# Fitting an antibody to a GyrI-like domain

How does an antibody grip a surface that mixes greasy side chains, exposed backbone and scattered charges? Each needs a different partner: a fitting hydrophobic shape, a hydrogen bond or an opposite charge. That is the problem posed by this Streptomyces GyrI-like small molecule binding domain-containing protein.

Target sequence: MRYRIVEKEEFRVVGRKARVPLVHEGGNPAIAGFVRGIGPETLGRITALSDQGPAGIVGVSDRLDPSRAEGTELDYHHGVVTCAEAPEDMDVLAVPAGI

Starting antibody Fv: VH: QVQLVQSGAEVKKPGSSVKVSCKASGGSIFKQPLGWVRQAPGQGLEWVGSVNHMIGEPNYARKFQGRVTITADKSSNIAYMELTSLRFEDTAVYYCARLMVFEFGDIIIHGYDDMDVWGQGTTVTVSS VL: QSALTQPPSASGSPGQSVTISCTGTYNDSKYGKFVSWYQQHAGKVPKLMIFENSRRPSGVPDRFSGSKSGNTASLTVSGLQAEDEADYYCSSYDIKDQEIVFGGGTKLTVL

Predicted structure:
């Protein structure tokens, strides 16, 4: 099921990203390992930037291979939705306004 | 449409365990986070825990840490919540609920605080 | 212990407006800046009515509105109808402890 934020202005997801393989079934070990590798100090800095909905840490998938085949790569972002300026040492995904 | 159908009512003795199931249809629980909420008789809603099965990292309310385990079976599309060392105050209706997902093109954003699809609830009674 | 405080009850007559408050510390690092509201009729499952302080899911009537100012979120039910009699819960994400938190609930009675 899909649900869109059609009324939301342009926003950013700020956090850390990793290039990971797409896994159709079960948990993604690359994502889990990546998330476990984010230290608590860095996670706290990311969390403090949360100022838009959905609140808190979100997972975001982007730059998927058009085939969506198992094992193709995507960018996984572990971060917060925010309108604040991103620190220079963090990864940023800019999301255009609208649909 | 995602629909969540939960297992039937349970009567348990203090000190035992209960495992409540939540079957999803119309969508994969492994692409969306799932939360568990309970409600004791005449009381309010209480969050138990959530998991994004895509990354496999559950998050439990501190009150339940050490007593709750949330798991899922990918092939059946069923999630489970197990609560151990049951006490009389664990008597409640236990709900599974899907956390909202926001999609824009190929970008998928998972929220962890808004539950838009709820199971029908499973009554767990702890009685001697 | 819940950090989201709601009045235990509220009431109004048909056609009136009723506002339910939810007080917490939304503007610091403990909680996210957004509040959701759930409606629960007796014996029924909760239903999401408001998210992100003021947005309505599809199918929720526009007489339900939400707002937030400082440390208080509000759910307003205008044009009160008999079917609005229910329990109402606010909810927010505790960023520090990474937990979903609910208020204690408000029983809305339509007189």
């Amino acid at each position: 099921m899909r649900y869109r934020i059609v009324e939301k202005e342009e926003f950013r997801v700020v956090g850390r990203k990793a290039r990971v393989p797409l896994v159709h079934e079960g948990g993604n070990p690359a994502i889990a390992g990546f998330v476990r590798g984010i230290g608590p100090e860095t996670l706290g800095r990311i969390t403090a930037l949360s100022d838009q909905g959905p609140a808190g840490i979100v997972g975001v998938s982007d730059r998927l291979d058009p085939s969506r085949a198992e094992g193709t790569e995507l960018d996984y972002h572990h971060g917060v939705v925010t309108c604040a300026e991103a620190p220079e040492d963090m990864d940023v995904l800019a999301v255009p306004a609208g649909i | 449409q995602v629909q969540l159908v939960q297992s039937g009512a349970e009567v348990k003795k203090p000190g035992s365990s209960v495992k409540v199931s939540c079957k999803a249809s119309g969508g994969s629980i492994f692409k969306q986070p799932l939360g568990w909420v309970r409600q004791a008789p005449g009381q309010g809603l209480e969050w138990v825990g959530s998991v994004n099965h895509m990354i496999g990292e559950p998050n439990y309310a501190r009150k339940f840490q050490g007593r709750v385990t949330i798991t899922a079976d990918k092939s059946s599309n069923i999630a489970y919540m197990e609560l151990t060392s049951l006490r009389f105050e664990d008597t409640a209706v236990y709900y599974c609920a899907r956390l909202m997902v926001f999609e824009f093109g190929d970008i998928i954003i998972h929220g962890y605080d808004d539950m838009d699809v709820w199971g029908q609830g499973t009554t767990v009674t702890v009685s001697s | 212990q819940s950090a989201l405080t709601q009045p235990p009850s509220a009431s109004g007559s048909p056609g009136q407006s009723v506002t339910i408050s939810c007080t917490g510390t939304y503007n610091d690092s403990k909680y996210g800046k957004f509040v959701s509201w759930y409606q629960q009729h007796a014996g029924k499952v909760p239903k999401l009515m408001i998210f992100e302080n003021s947005r309505r899911p599809s199918g929720v009537p526009d007489r339900f509105s939400g707002s937030k100012s400082g440390n208080t979120a509000s759910l307003t039910v205008s044009g009160l109808q008999a079917e609005d009699e229910a329990d109402y819960y606010c909810s927010s994400y505790d960023i520090k402890d990474q937990e979903i938190v609910f208020g204690g609930g408000t029983k809305l009675t339509v007189l």

All structures are computed, and every binding change comes from a prediction model's assessment of the interface, not from measurement. Numbering is sequential along each chain. Antibody residues are marked heavy or light; unmarked residues are the target's.

Initially, heavy CDR-H3 pairs its backbone with Gly59 and Ser61, while heavy Ile109 rests against Phe11, Pro54, Val58 and Val60. Each round tests swaps on the incumbent, the best design so far.

## Light Phe34Tyr and light Glu52Ile

Where does this variant stand against the incumbent in predicted binding? Behind it. Light Phe34 in CDR-L1 originally touches Gln52 and Gly53, and light Glu52 in CDR-L2 touches Gly53. With a hydroxyl added and a charge removed, the complex cannot be placed reliably, so contacts offer no explanation.

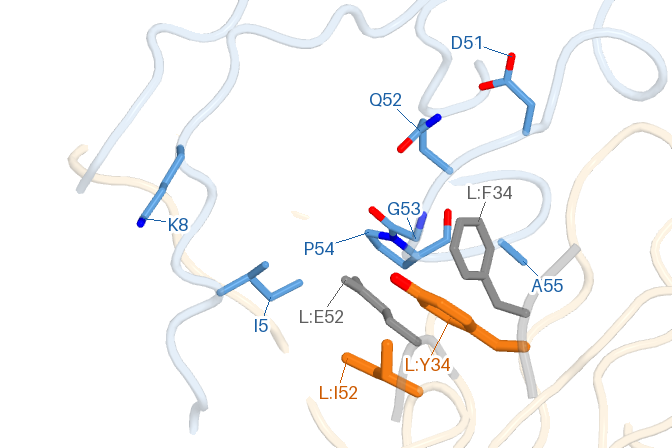
Light Phe34Tyr and Glu52Ile near target Gln52 and Gly53, with old side chains gray, new ones orange and target residues blue. Dashes in these pictures mark polar contacts in a single prediction; some don't hold up in repeat predictions, and the text doesn't count them.

## Light Tyr93Phe and light Ile95Leu

Do these swaps undermine the incumbent's modelled binding? No, they keep pace. In CDR-L3, light Phe93 adds Ala55 to the tyrosine's Gly56 contact, while light Leu95 only grazes Thr47, where isoleucine sits firmly. These small changes may offset each other, and neither is kept.

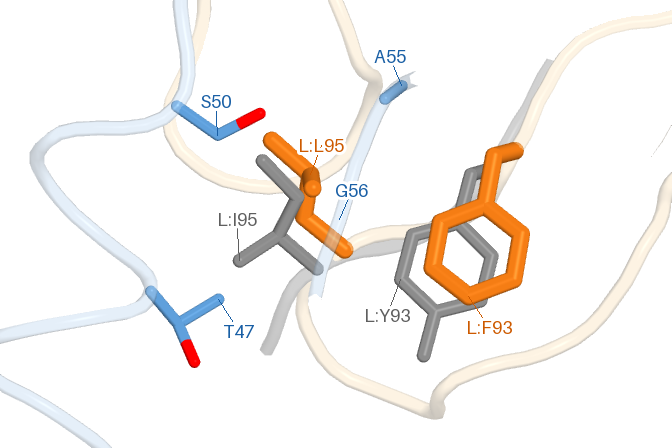
Light Tyr93Phe and Ile95Leu beside target Thr47, Ala55 and Gly56.

## Heavy Ile109Leu and heavy Asp113Tyr

Does this pair leave predicted affinity intact? Yes, it is about unchanged. Heavy Leu109 meets the same hydrophobic patch as isoleucine, suggesting that either shape fits. Further along CDR-H3, heavy Tyr113 merely skims Ala55, like the aspartate. The incumbent stays.

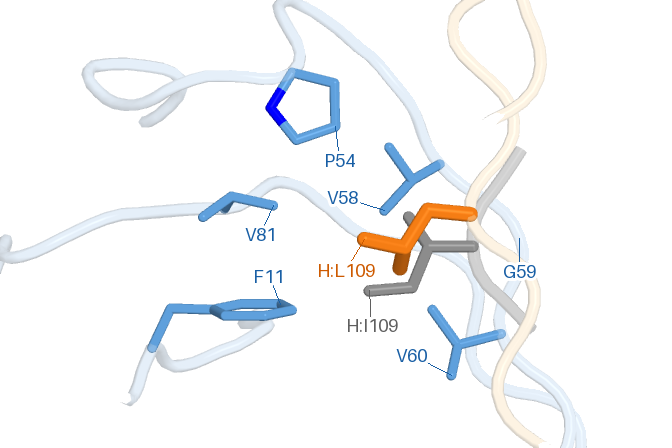
Heavy Ile109Leu against target Phe11, Pro54, Val58 and Val60.

## Heavy Phe30Leu and heavy Asp113Trp

Is this variant worth making for tighter binding? Likely so: predicted binding improves. Heavy Leu30 in CDR-H1 keeps the Gly26 contact and adds Glu25. Heavy Trp113 settles against Ala55, whose methyl group plausibly suits a broad ring better than a carboxylate. Either swap could be responsible, and both carry forward.

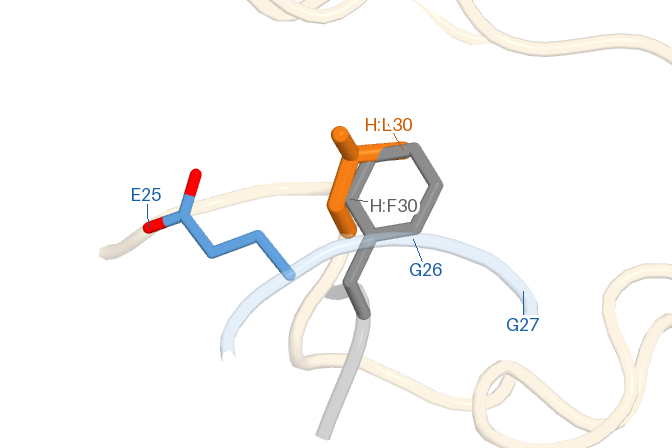
Heavy Phe30Leu beside target Glu25 and Gly26.

## Heavy Phe104Val and light Tyr31Lys

Does this variant retain less predicted affinity than the incumbent? No, it holds more. Heavy Val104 in CDR-H3 keeps Val95 and Gly98 and adds Pro96, so a large ring seems unnecessary. Light Lys31 in CDR-L1 loosens the tyrosine's contact with Ala48 and brings a positive charge near Asp51, without a salt bridge. Both are kept.

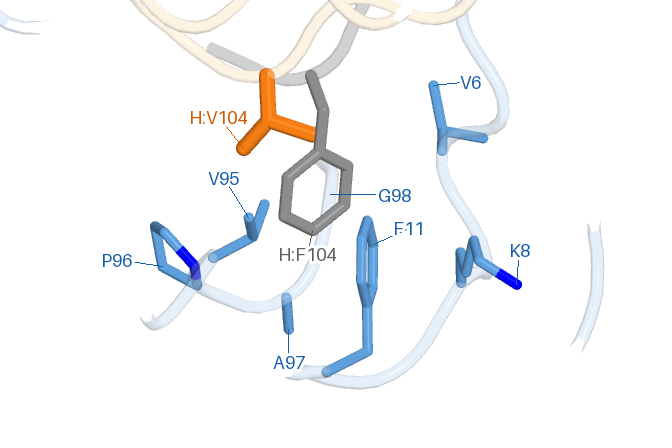
Heavy Phe104Val beside target Val95, Pro96 and Gly98.

## Heavy Arg98Ala

Keep, cut or indifferent? Cut; predicted binding worsens. At the base of CDR-H3, heavy Arg98 lies against Met1 and hydrogen-bonds to its backbone. Alanine has neither the reach nor the side-chain donors, and hardly meets Met1.

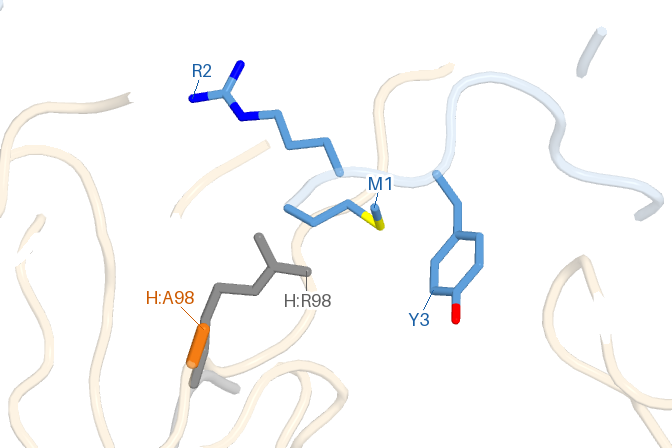
Heavy Arg98Ala near target Met1, Arg2 and Tyr3.

## Heavy Met54Ile and heavy His110Arg

How does this pair compare with the incumbent? It is ahead in predicted binding. In CDR-H2, heavy Ile54 gives up methionine's backbone hydrogen bond with Asn28 but keeps Tyr76 and gains Ile57, Val58 and Gly59. Heavy Arg110 preserves histidine's backbone bond with Gly59. The wider hydrophobic contact may explain the gain, though it is not tested alone. Both swaps join the incumbent.

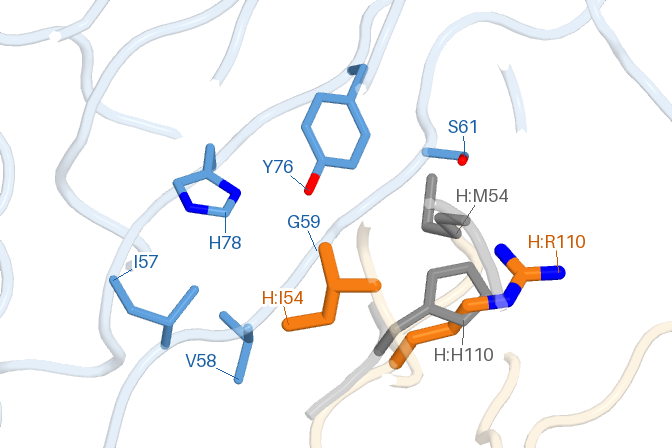
Heavy Met54Ile and His110Arg near target Ile57, Val58, Gly59 and Tyr76, with the old binder laid onto the new pose.

## Heavy Asp116Phe

Does this swap undermine what the incumbent does well? Yes, predicted binding falls sharply. Heavy Asp116 in CDR-H3 touches and hydrogen-bonds to Tyr3. Phenylalanine cannot make that bond and only brushes the tyrosine, while heavy Ile54 loses Ile57 and Val58. A small polar partner apparently fits better here.

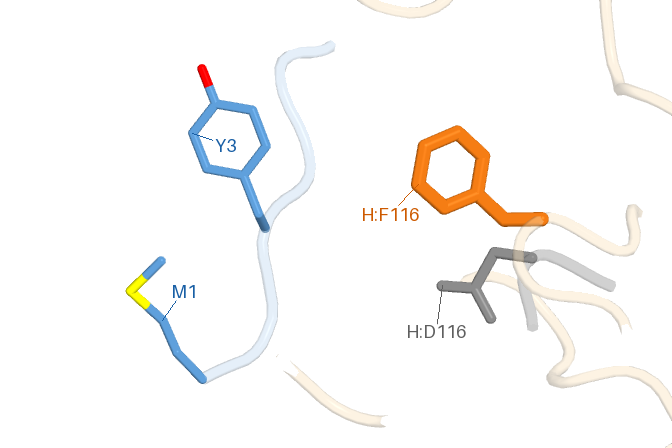
Heavy Asp116Phe near target Met1 and Tyr3.

## Heavy Arg98Ser

Does predicted affinity survive this swap intact? No, it drops. Heavy Arg98 now only grazes Met1, and serine makes no lasting contact. Heavy Ile54 and Ile55 also lose hydrophobic partners, hinting that arginine helps position the binder.

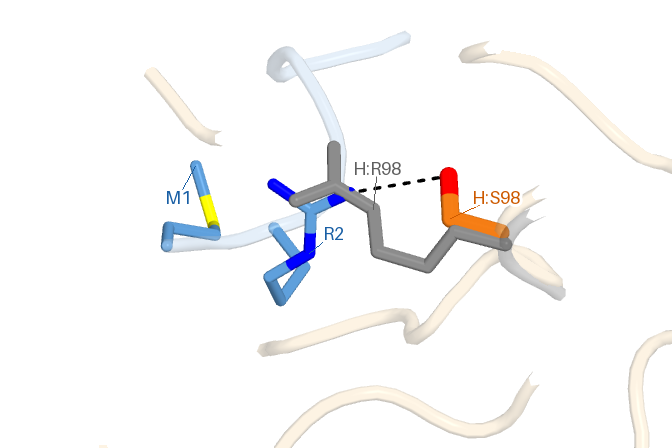
Heavy Arg98Ser near target Met1 and Arg2.

## Heavy Arg98Lys

Is this one worth synthesizing? No, it is expected to bind worse. Lysine keeps the charge but loses even the faint Met1 contact, and heavy Ile54 and Ile55 again shed partners. Since alanine and serine also fall behind, arginine's length and flat guanidinium group probably matter beyond charge alone.

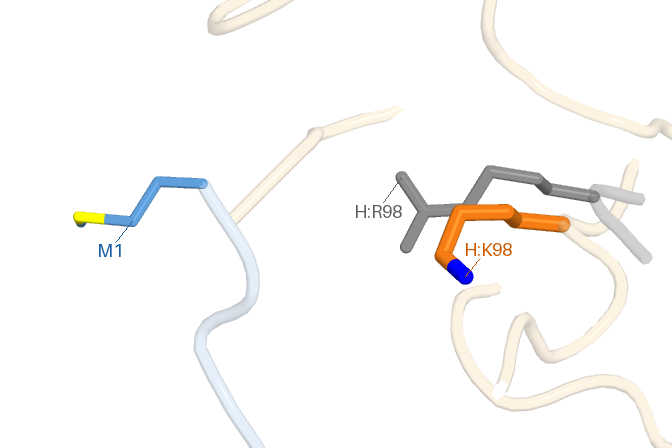
Heavy Arg98Lys near target Met1.

## Heavy Ile54Leu and heavy Ile55Phe

Does this variant retain less affinity? Yes, the prediction is lower. Heavy Leu54 trades isoleucine's broad contact for glancing touches on Ile31 and Gly59, while heavy Phe55 moves from Val35 to Ile31. Both remain hydrophobic, so shape is the likely difficulty at one or both positions.

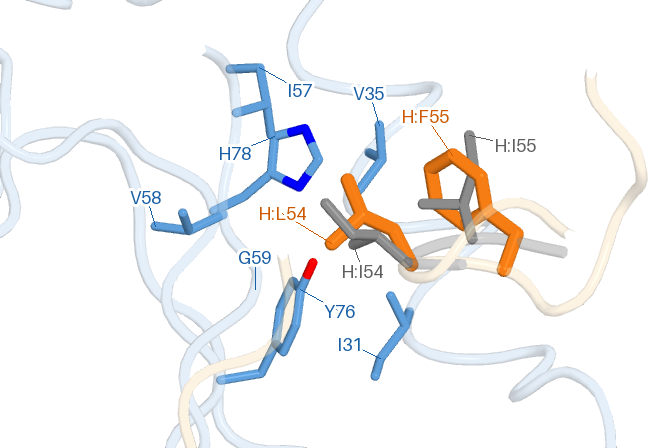
Heavy Ile54Leu and Ile55Phe near target Ile31, Val35, Ile57, Gly59 and Tyr76.

## Heavy Ser28Ile and light Glu52Trp

What is the call on this pair? Cut; modelled binding is far worse. Heavy position 28 in CDR-H1 has no stable contact either way. Light Trp52 keeps Gly53 and adds Pro54 but forfeits glutamate's salt bridge with Lys8. Losing that charge pair is a plausible cause, although heavy Ile54 also slips from Ile57 and Val58.

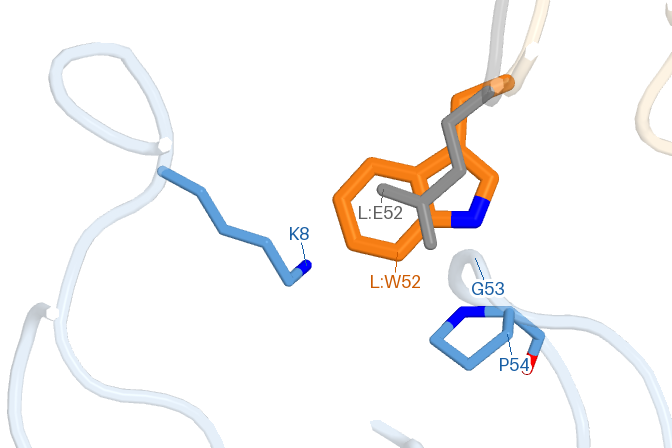
Light Glu52Trp near target Lys8, Gly53 and Pro54.

## Heavy Ile107Val and light Pro57Tyr

Where does this variant stand in predicted binding? Behind the incumbent. The shorter heavy Val107 in CDR-H3 keeps Val95 but loses Asp62. In CDR-L2, light Tyr57 abandons proline's contact with Tyr3 and just skims Ile5. Either loss could account for the decline.

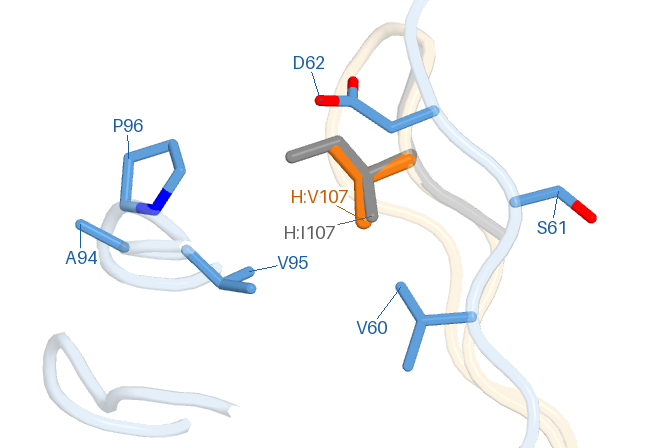
Heavy Ile107Val near target Asp62 and Val95.

## Heavy Ile54Met and light Ile95Ala

Do these swaps undermine the incumbent? Yes, predicted binding is much weaker. Heavy Met54 recovers the Asn28 backbone bond and keeps Tyr76 but leaves Ile57, Val58 and Gly59. Light Ala95 loses Ala55 and scarcely reaches Gly56. Both shed close contact, so the blame cannot be divided.

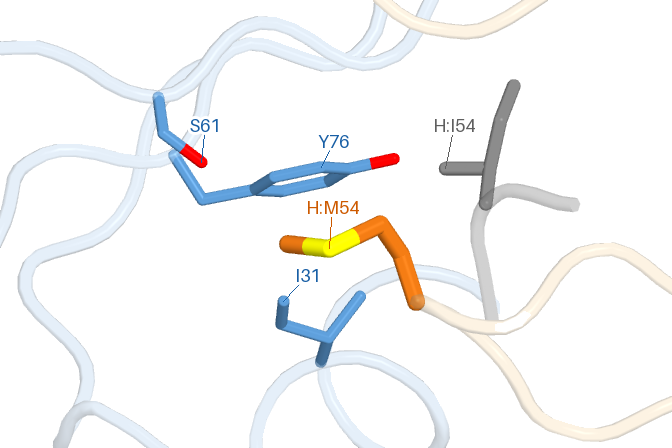
Heavy Ile54Met near target Ile31, Ser61 and Tyr76, with the old binder laid onto the new pose.

## Heavy Phe102Trp and light Tyr93Met

Is affinity left intact? No, it is predicted to drop. In CDR-H3, the bulkier heavy Trp102 shifts from Tyr3 and Ile5 to Lys8 and Gly98. Flexible light Met93 loses the tyrosine's contact with Ala55 and finds no replacement. Either change may be costly.

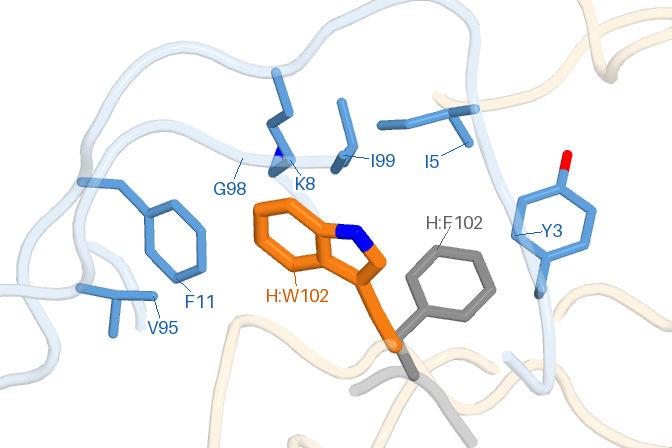
Heavy Phe102Trp near target Tyr3, Ile5, Lys8 and Gly98.

## Heavy Phe102Tyr

Is this variant worth making? Probably, as predicted binding improves. Heavy Tyr102 leaves Tyr3 and Ile5 for Lys8 and Phe11, and hydrogen-bonds to the Lys8 backbone. Heavy Tyr112 also gains a hydrogen bond to Lys8. The added hydroxyl seems to anchor the ring, and this swap carries forward.

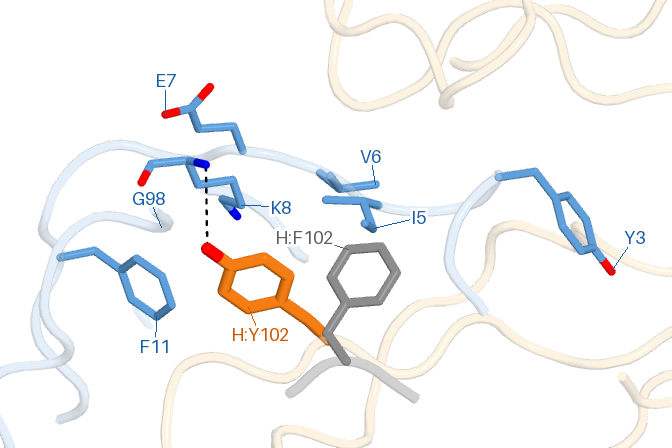
Heavy Phe102Tyr near target Tyr3, Ile5, Lys8 and Phe11.

## Heavy Met100Phe

Does this variant retain less predicted affinity? Yes, far less. Heavy Met100 in CDR-H3 has no persistent target contact, whereas phenylalanine reaches Arg4 and Val6. However, heavy Tyr112 loses its bond to Lys8, and light Arg55 its salt bridge with Glu9. The rigid ring may displace more valuable polar interactions.

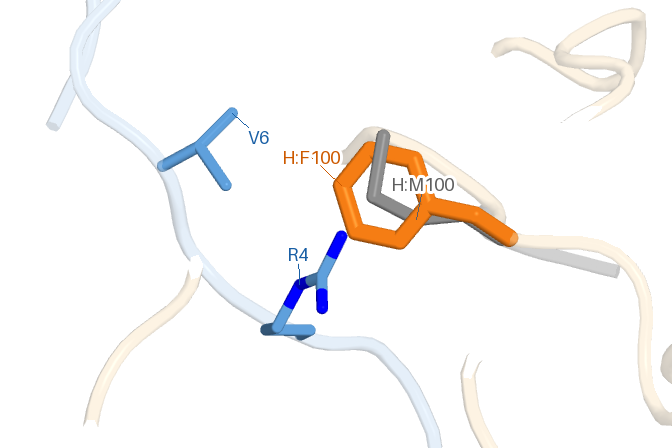
Heavy Met100Phe near target Arg4 and Val6.

## What this target asks of a binder

The best design carries heavy Phe30Leu, Met54Ile, Phe102Tyr, Phe104Val, His110Arg and Asp113Trp, plus light Tyr31Lys. Its predicted binding is far better than the starting antibody's, with a confidently modelled interface.

Final sequence: VH: QVQLVQSGAEVKKPGSSVKVSCKASGGSILKQPLGWVRQAPGQGLEWVGSVNHIIGEPNYARKFQGRVTITADKSSNIAYMELTSLRFEDTAVYYCARLMVYEVGDIIIRGYWDMDVWGQGTTVTVSS VL: QSALTQPPSASGSPGQSVTISCTGTYNDSKKGKFVSWYQQHAGKVPKLMIFENSRRPSGVPDRFSGSKSGNTASLTVSGLQAEDEADYYCSSYDIKDQEIVFGGGTKLTVL

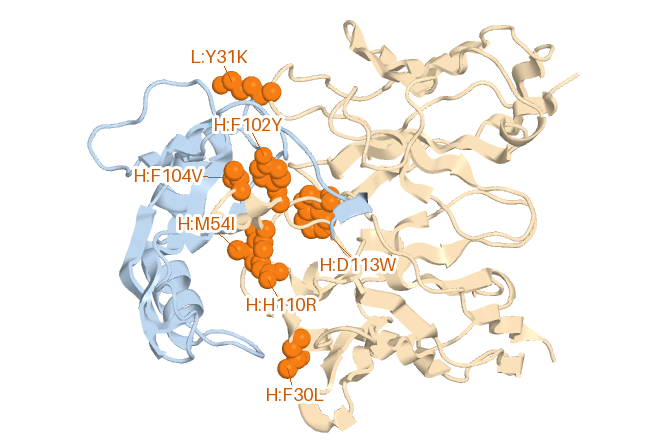
The final complex, with the target pale blue, the binder pale orange and changed side chains as orange spheres.

The predictions favor a CDR-H3 whose heavy positions 108 and 110 pair backbones with Ser61 and Gly59. Around this, they favor aliphatic side chains: heavy Ile109, or possibly leucine, against Phe11, Val58 and Val60; heavy Ile107 against Val95; heavy Ile54 and Ile55 against Ile57, Val58 and Val35; and light Ile95 against Ala55 and Gly56.

Polar partners complete the modelled interface. Lys8 takes hydrogen bonds from heavy Tyr102 and Tyr112 and a salt bridge from light Glu52, while Glu9 pairs with light Arg55, and Arg68 with heavy Asp106.

The predictions also favor keeping heavy Arg98, Met100 and Asp116, although none holds a steady target contact in the final model. They argue against phenylalanine at heavy 100 or 116 and, less certainly because those swaps come in pairs, against shortening the contacting isoleucines or removing the charge of light Glu52.